Biochemist: The target is a pyridoxamine 5'-phosphate oxidase family protein from Aestuariimicrobium, possibly just one domain of it: MDNGHFSTIDPDECRTLLRQAGVGRLAWAVEGRVHLLPVTCTSDGETIWYRTSPGSPLAGAVGEVVFEIDDLDDETRTGWSVVARGVMADSGRTSTPAPEPWAPGERELGRAIRITEVSGRSVAPGTERDVDVYA

The starting design is a 72-residue minibinder: MNEYERMFEALLEAADEALEEKSVEKTKAVLKTIYKLFQEYADELSPDFIHYLQEEMARIFRRLWVLRKAQQ

A model of the two together, with the target as the first chain:
Amino acid sequence: MDNGHFSTIDPDECRTLLRQAGVGRLAWAVEGRVHLLPVTCTSDGETIWYRTSPGSPLAGAVGEVVFEIDDLDDETRTGWSVVARGVMADSGRTSTPAPEPWAPGERELGRAIRITEVSGRSVAPGTERDVDVYA
Amino acid sequence: MNEYERMFEALLEAADEALEEKSVEKTKAVLKTIYKLFQEYADELSPDFIHYLQEEMARIFRRLWVLRKAQQ
Repeated sequence: MDNGHFSTIDPDECRTLLRQAGVGRLAWAVEGRVHLLPVTCTSDGETIWYRTSPGSPLAGAVGEVVFEIDDLDDETRTGWSVVARGVMADSGRTSTPAPEPWAPGERELGRAIRITEVSGRSVAPGTERDVDVYA
Repeated sequence: MNEYERMFEALLEAADEALEEKSVEKTKAVLKTIYKLFQEYADELSPDFIHYLQEEMARIFRRLWVLRKAQQ
């Protein structure tokens, strides 16, 4: 198994990938403990919207957060990831452009993340010459 | 540029044509062909061309993903 070839994705393309995302992973910290959960979402590249319920651990996300999307294709050994850092906007109930919930329930809280920074990486198939941080 | 490098350039052009046609299936098929032939012929390629090809495969995959999502 060869190692992958990694490169960076420019910020404008990171925002384009975010605009097409429908699901990602939200990470946040409370009192030094890191939480990570999947969320369905929509984004315009500057803001990420998702819905949660008041009883969900996601309702506890406040302040600075990290949102991540990715895709990996094992058939071609190519992939990419985008990390967006941002701040939770103060939004309890809202009819903003949030996605339909993945698991329907009663009335849900809309949440918004104002993006402050994006970064991205790609992977493509390596060769034996892309050896070997792992040897 | 050797014959293998010209082959890969032609395949990269075919992938870009498939993206312009907005064909998810053709784009993926061409990318899979590039990957298969890269596994077989990497030793025939210059290091600079390998780097270029890897960057192009990565770019094509990102464009393919965007195309796929726009059609859902």

Where do they meet?

Structural biologist: The binder's second helix lies along the target's Asp73, Glu75, Thr76 and Pro125. Its third helix crosses strands bearing the target's His5, Asp71, Thr78 and Trp80, and reaches a target helix at Glu13, Leu17 and Gln20. Every structure and binding effect here is computed, not measured. Each variant is compared with its parent, the best design so far.

Biochemist: Is Lys32→Asn + Phe38→Gln predicted to weaken or strengthen binding?

Structural biologist: Weaken it, greatly. Binder residue 32 trades its salt bridge with the target's Glu75 for a hydrogen bond and leaves Thr76. The binder's Phe38 rests against the target's Pro125, which glutamine only grazes. Either loss could be responsible.

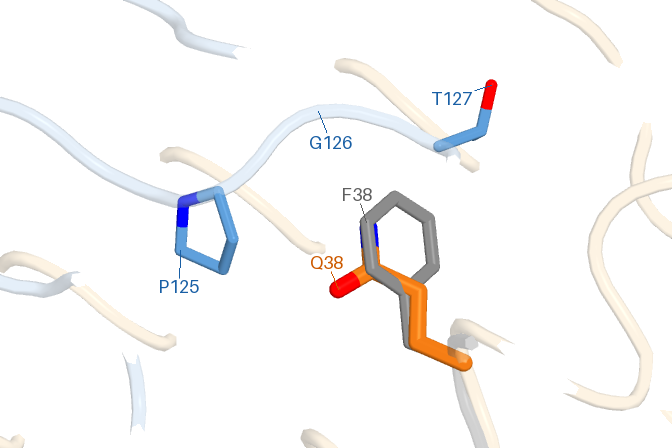
Phe38→Gln near the target's Pro125, Gly126 and Thr127, with the old side chain gray, the new one orange and target residues blue. Throughout, dashed lines are the polar contacts of just the one model drawn; the description keeps to bonds found in a majority of the models.

Biochemist: Is the Glu55→Tyr variant expected to bind more tightly than the parent?

Structural biologist: No, about as tightly. The binder's Glu55 hydrogen-bonds to the target's His5 and Ser7, while tyrosine hardly reaches them. The binder's Gln54 also loses its bond to His5 but gains contact with the target's Ala124. Those hydrogen bonds seem dispensable, perhaps because water can replace them.

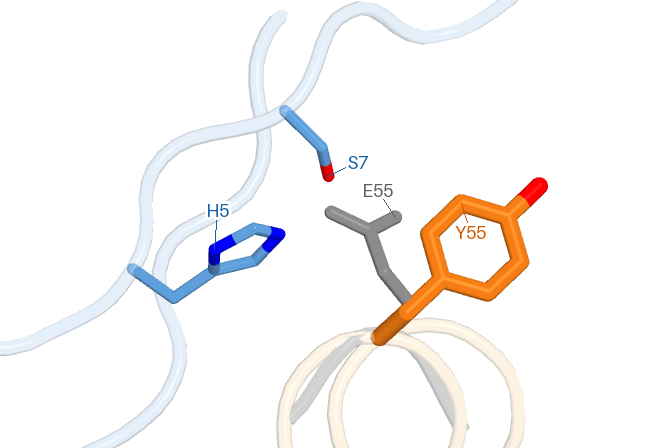
Glu55→Tyr beside the target's His5 and Ser7.

Biochemist: What does Ala42→Trp + Gln54→Tyr do to predicted binding?

Structural biologist: It weakens it sharply. The tryptophan settles against the target's Thr127, but the tyrosine gives up Gln54's hydrogen bonds to the target's His5, Asp130 and Pro125 backbone. The binder's Phe38 also comes off Pro125, so the added bulk may displace the second helix.

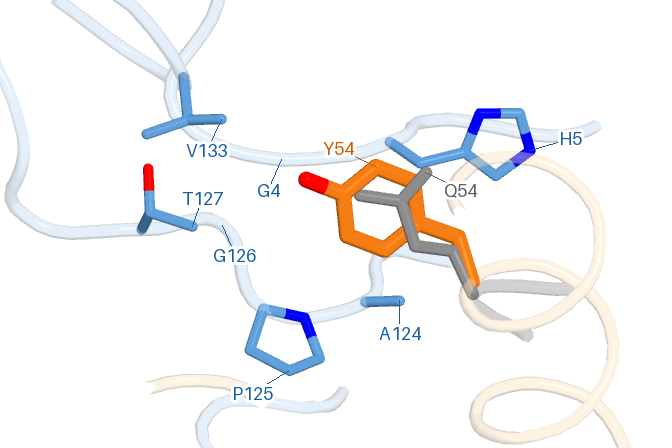
Gln54→Tyr among the target's Gly4, His5, Ala124, Pro125 and Gly126.

Biochemist: Does the Val66→Asn variant retain less predicted affinity than the parent?

Structural biologist: Yes, far less. Both side chains only skim the target's Thr16, Leu17 and Gln20, so the contacts don't explain it. Asparagine is more polar and a poor helix former, which might matter here.

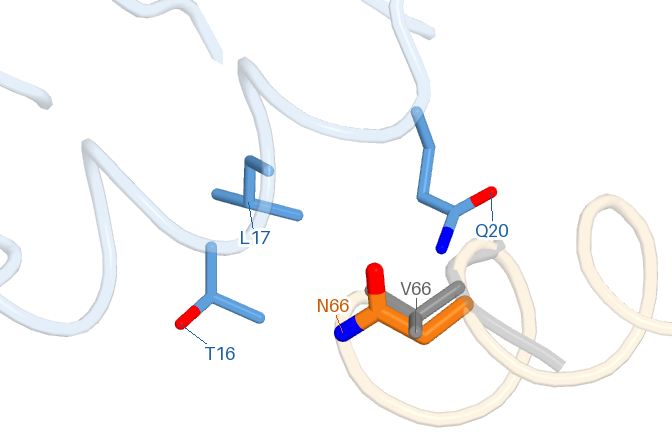
Val66→Asn facing the target's Thr16, Leu17 and Gln20.

Biochemist: Would Pro47→Asp tighten or loosen the modelled grip?

Structural biologist: Neither, likely. Proline, in the binder's third helix, has no lasting target contact. Aspartate forms a salt bridge with the target's Arg129, which also bonds to the backbone of the binder's Leu45. Charge pairs at an interface's edge often yield little, since water competes for them.

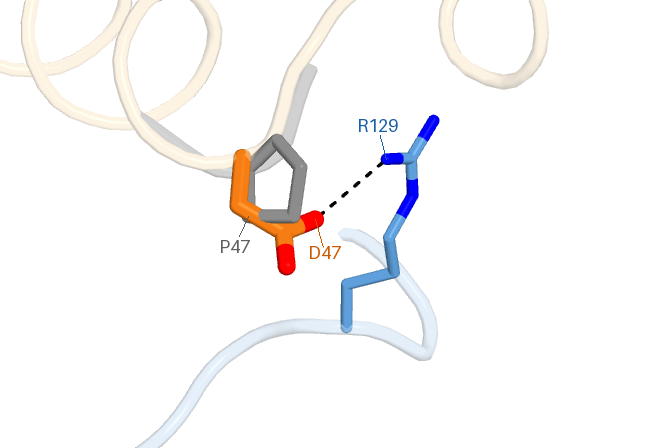
Pro47→Asp with the target's Arg129.

Biochemist: Will the target be bound less tightly after Ala42→Asn + Asp43→Asn?

Structural biologist: No, the prediction is about level. The binder's Asn42 meets the target's Thr127 more fully than alanine does, and Asn43 brushes the target's Arg129, where aspartate has no consistent contact. This end of the second helix appears to tolerate small polar substitutions.

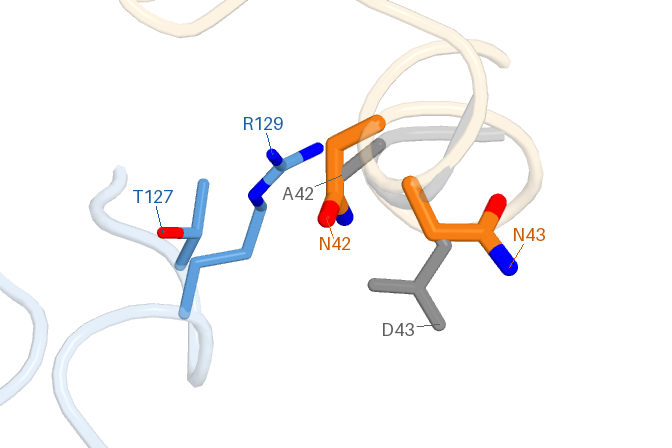
Ala42→Asn + Asp43→Asn near the target's Thr127 and Arg129.

Biochemist: Does Ile50→Met + Phe61→Val weaken or strengthen binding?

Structural biologist: It is predicted to weaken it. Methionine keeps isoleucine's contact with the target's Thr127 and adds Arg129. The binder's Phe61 spans the target's Asp71, Asp73, Thr78, Gly79 and Trp80, but valine reaches only Thr78. The binder's Lys28 also loses its salt bridge to Asp73. The pairing leaves the cause open.

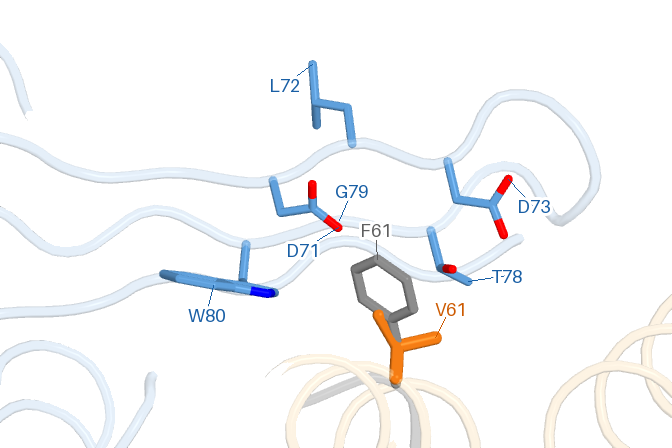
Phe61→Val over the target's Asp71, Asp73, Thr78 and Trp80.

Biochemist: Does the Phe61→Leu + Val66→Ala variant bind more tightly than the parent?

Structural biologist: No, far less tightly by prediction. Both substitutions shrink nonpolar side chains on the binder's third helix. The complex can't be modelled reliably, so there are no new contacts to interpret.

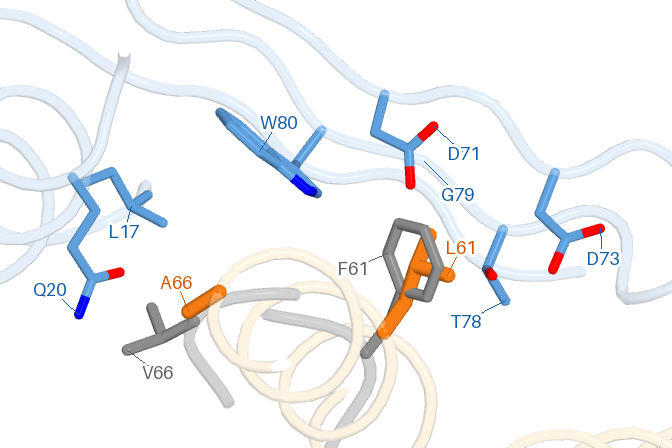
Phe61→Leu + Val66→Ala with the target's Leu17, Gln20, Asp71, Thr78 and Trp80.

Biochemist: What does Phe61→Asn do to binding?

Structural biologist: It strengthens predicted binding, and this variant becomes the parent. Asparagine gives up the ring's broad coverage but stays against the target's Thr78 and hydrogen-bonds to it. The binder's Lys28 also nestles against the target's Glu75. With the target's Asp71 and Asp73 nearby, I infer that a small polar group suits this spot. Valine also reaches Thr78, but its side chain cannot hydrogen-bond.

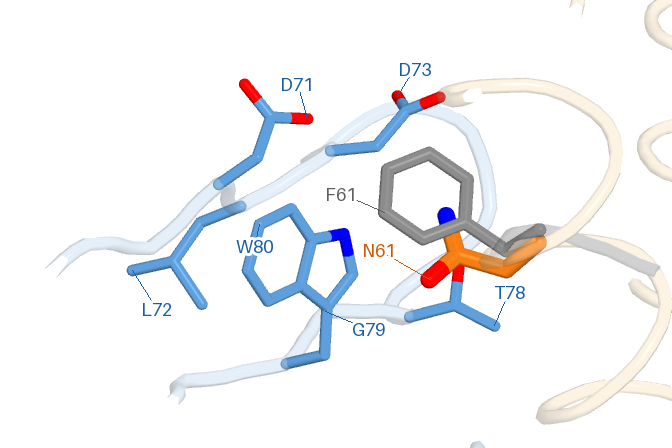
Phe61→Asn beside the target's Asp71, Asp73, Thr78 and Trp80.

Biochemist: On this parent, does the Pro47→Asp variant retain less affinity?

Structural biologist: No, computed affinity is about the same. Aspartate again pairs with the target's Arg129 where proline offers no stable contact, and again brings no clear benefit. The parent keeps proline.

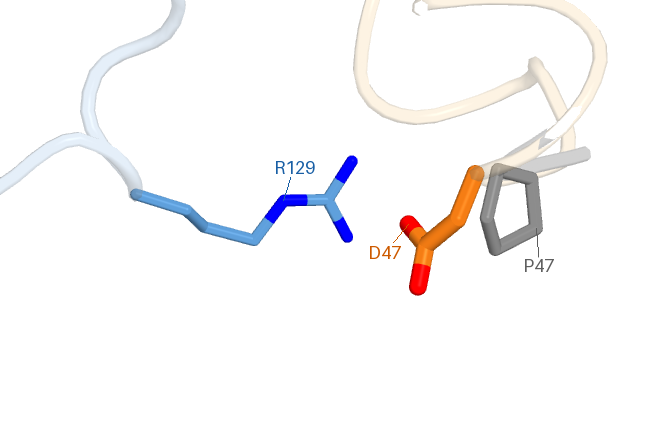
Pro47→Asp next to the target's Arg129.

Biochemist: Would Trp65→Arg + Ala70→Tyr tighten or loosen the grip?

Structural biologist: Loosen it severely, the prediction says, and no trustworthy arrangement emerges. In the parent, the binder's Trp65 lies among the target's Leu17, Gln20, Ala21, Asp71 and Trp80, while its Ala70 scarcely meets Gln20. Replacing that broad ring with a flexible, charged chain is the likelier cause, though untested alone.

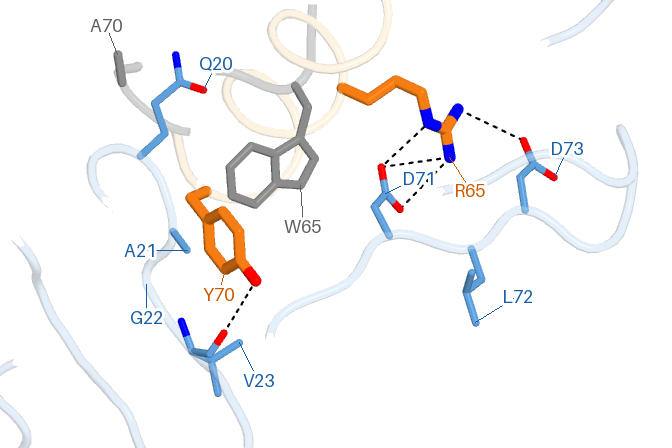
Trp65→Arg + Ala70→Tyr near the target's Gln20, Ala21 and Asp71.

Biochemist: Will the target be bound less tightly after Leu31→Arg + Lys69→Val?

Structural biologist: Yes, much less tightly in the model. The binder's Leu31 sits against the target's Thr76, whereas arginine merely grazes Asp73, and valine retains little of lysine's contact with the target's Gln20. The binder's Lys28 loses its salt bridges to the target's Asp73 and Glu75, perhaps disturbed by the new positive charge nearby.

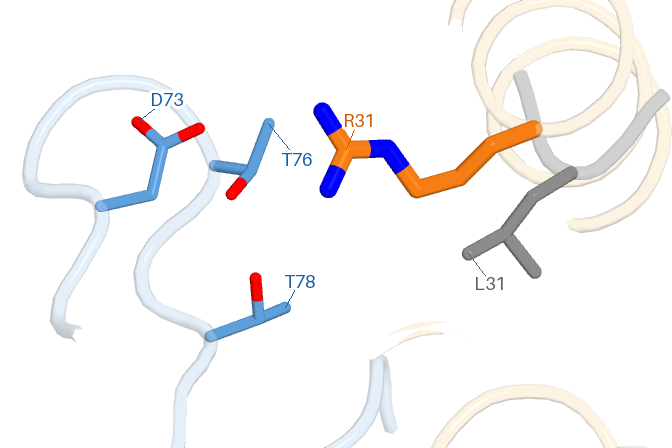
Leu31→Arg near the target's Asp73, Thr76 and Thr78.

Biochemist: Is Asn61→Trp + Val66→Gln expected to weaken or strengthen binding?

Structural biologist: Weaken it, by a wide margin. Tryptophan covers more of the target and hydrogen-bonds to its Asp71, but the bond to Thr78 disappears. At binder position 66, contact shifts from the target's Thr16 to Leu17 and Gln20. Either substitution may be costly, and broader contact evidently guarantees nothing.

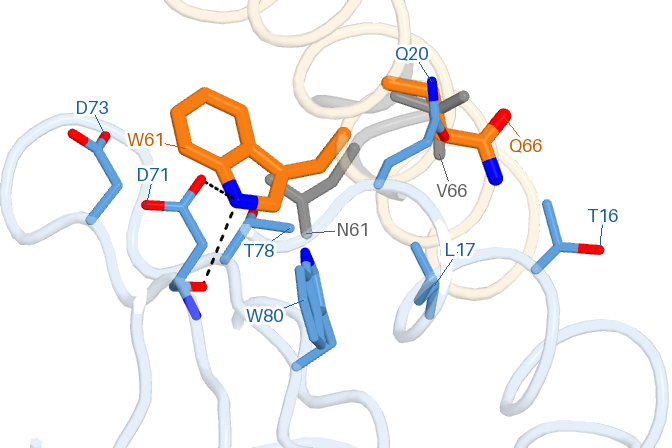
Asn61→Trp + Val66→Gln with the target's Thr16, Leu17, Gln20, Asp71 and Thr78.

Biochemist: Does the Lys28→Tyr + Lys69→Gln variant bind more tightly than the parent?

Structural biologist: Yes, it is predicted to, and it becomes the parent. The binder's Lys28 forms salt bridges with the target's Asp73 and Glu75. Tyrosine instead hydrogen-bonds to Asp73 and lies against it and Thr76. Glutamine preserves the contact with the target's Gln20. The binder's Lys32 and Arg68 lose their salt bridges too, so close fit may matter more here than charge pairing. Neither substitution can be credited alone.

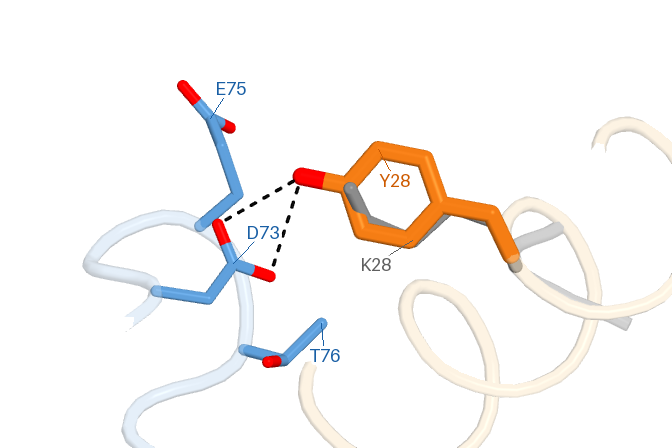
Lys28→Tyr beside the target's Asp73, Glu75 and Thr76.

Biochemist: What does Gln54→Arg do to binding?

Structural biologist: It weakens it in the model. Arginine keeps the bond to the target's Pro125 backbone and adds salt bridges with Asp2 and Asp130. However, the hydrogen bond to the target's His5 goes, and the binder's Ile50 leaves the target's Thr127. The longer side chain may fit less well despite its complementary charge.

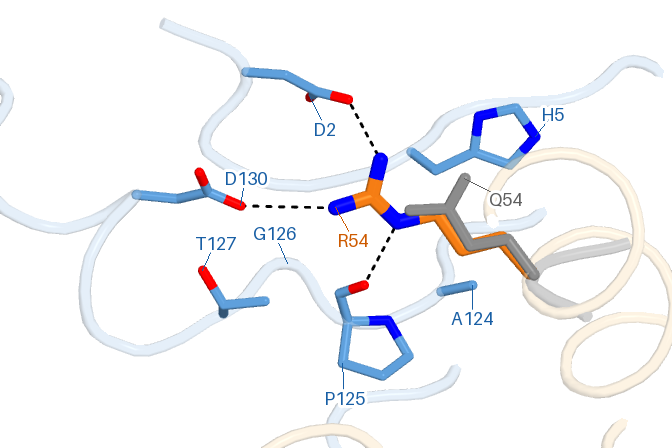
Gln54→Arg among the target's Asp2, His5, Pro125 and Asp130.

Biochemist: Does the Tyr35→Met + Trp65→Gln variant retain less affinity than the parent?

Structural biologist: Yes, far less is predicted, and the binder's placement is too uncertain to read. The parent's Tyr35 spans the target's Glu75, Thr76, Arg77 and Pro125, and its Trp65 covers the patch around the target's Leu17 and Trp80. Each binding helix thus loses a large aromatic, plausibly an anchor.

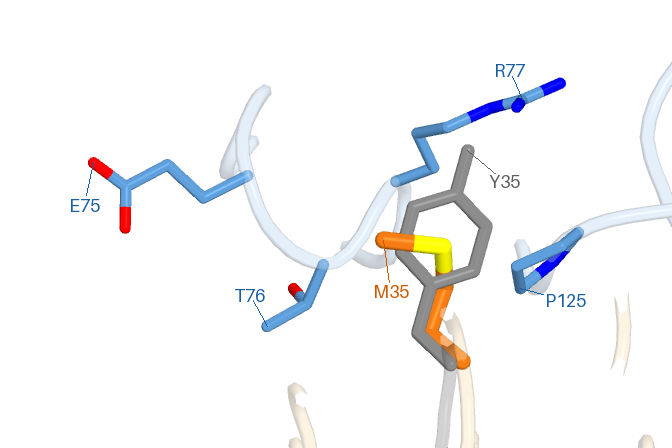
Tyr35→Met with the target's Glu75, Thr76, Arg77 and Pro125.

Biochemist: Would Tyr35→Leu + Gln54→Tyr tighten or loosen the modelled grip?

Structural biologist: Loosen it greatly. Leucine keeps the target's Thr76 and Pro125 but misses Glu75 and Arg77. Tyrosine touches the target's His5 and Ala124 without glutamine's hydrogen bonds. As in the earlier Gln54→Tyr variant, the binder's Phe38 leaves Pro125, which suggests, without proving, that a ring at 54 disrupts this region.

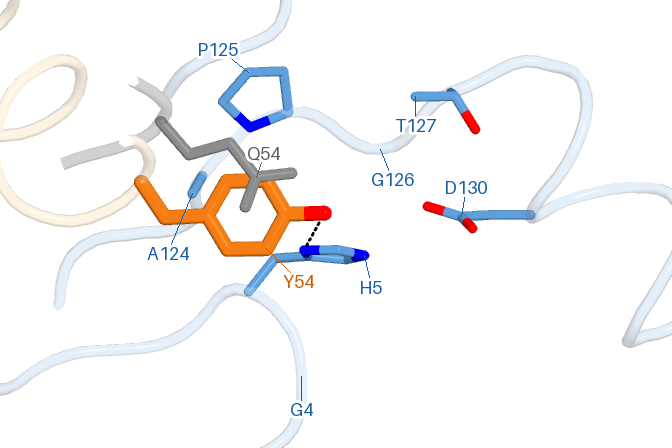
Gln54→Tyr near the target's His5, Ala124, Pro125 and Thr127.

Biochemist: Will the target be bound less tightly after Ile50→Val?

Structural biologist: No, about equally tightly by computation. The binder's Ile50 leans on the target's Thr127, while the shorter valine only brushes Thr127 and Arg129. That contact appears to contribute little, so its loss probably doesn't explain the Gln54→Arg result.

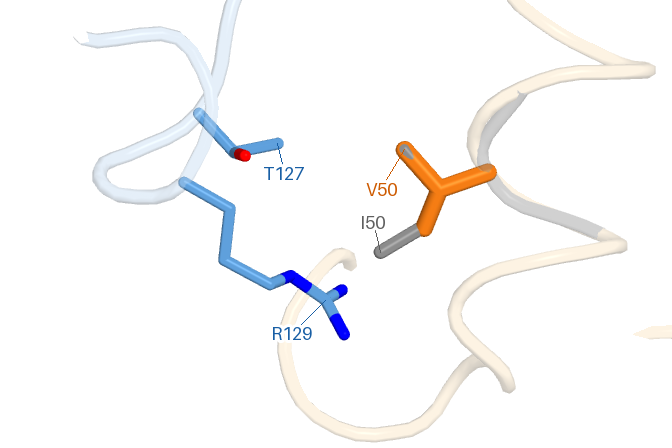
Ile50→Val beside the target's Thr127 and Arg129.

Biochemist: Does Leu31→Arg + Glu44→Tyr weaken or strengthen predicted binding?

Structural biologist: It weakens it heavily. Binder position 44 stays clear of the target with either residue. Arginine exchanges leucine's contact with the target's Thr76 for a salt bridge to Asp73, and the binder's Tyr28 loses its hold on both. Residue 28 is dislodged in both Leu31→Arg variants, making arginine the main suspect.

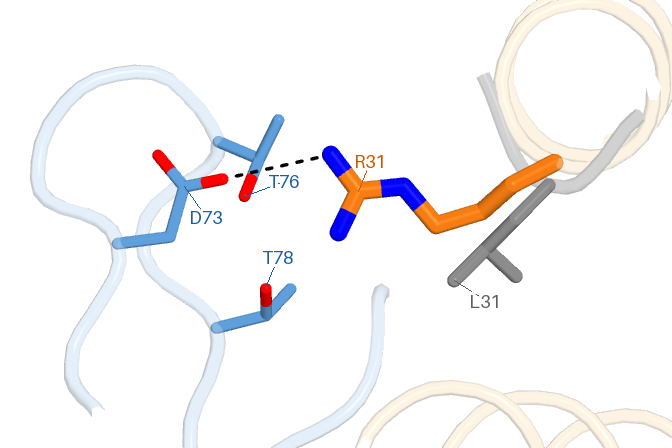
Leu31→Arg with the target's Asp73, Thr76 and Thr78.

Biochemist: Which design comes out best overall?

Structural biologist: The one carrying Lys28→Tyr + Phe61→Asn + Lys69→Gln. It is predicted to bind far better than the starting design, with a confidently modelled interface. Its sequence is: MNEYERMFEALLEAADEALEEKSVEKTYAVLKTIYKLFQEYADELSPDFIHYLQEEMARINRRLWVLRQAQQ

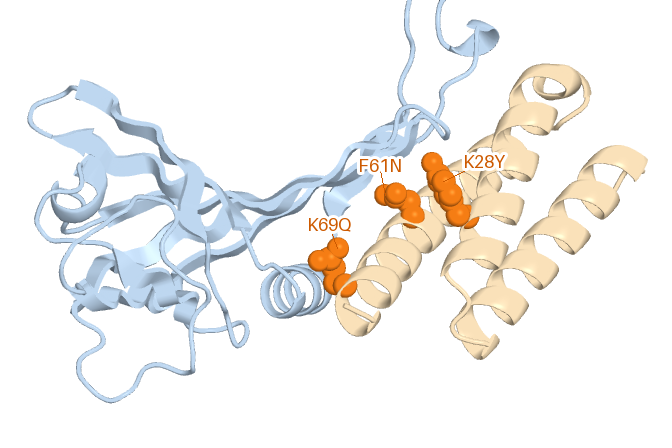
The final complex, with the target pale blue, the binder pale orange and the side chains that differ from the start as orange spheres.

Biochemist: So what does this target want from a binder?

Structural biologist: On the binder's second helix, the predictions favor aromatic and nonpolar side chains: Tyr28 at the target's Asp73 and Thr76, Leu31 at Thr76, and Tyr35 and Phe38 around Pro125. On the third, they favor Trp65 over the target's Leu17 and Trp80, with Gln69 at its Gln20. That evidence comes from paired substitutions, so individual contributions are uncertain.

Single substitutions give firmer support to three binder residues: a small polar Asn61 bonded to the target's Thr78, Gln54 between its His5 and Pro125, and Val66, whose role remains unexplained. The binder's Met57 and Arg62 also contact the target but are untested. Binder positions 42, 43, 47, 50 and 55 tolerate some changes without gaining from them.

The predictions argue against arginine at binder position 31, larger side chains at 54, asparagine at 66, and removing the rings at 35, 38 or 65. They also discourage adding salt bridges for their own sake, since no variant that introduces a new charged partner improves predicted binding.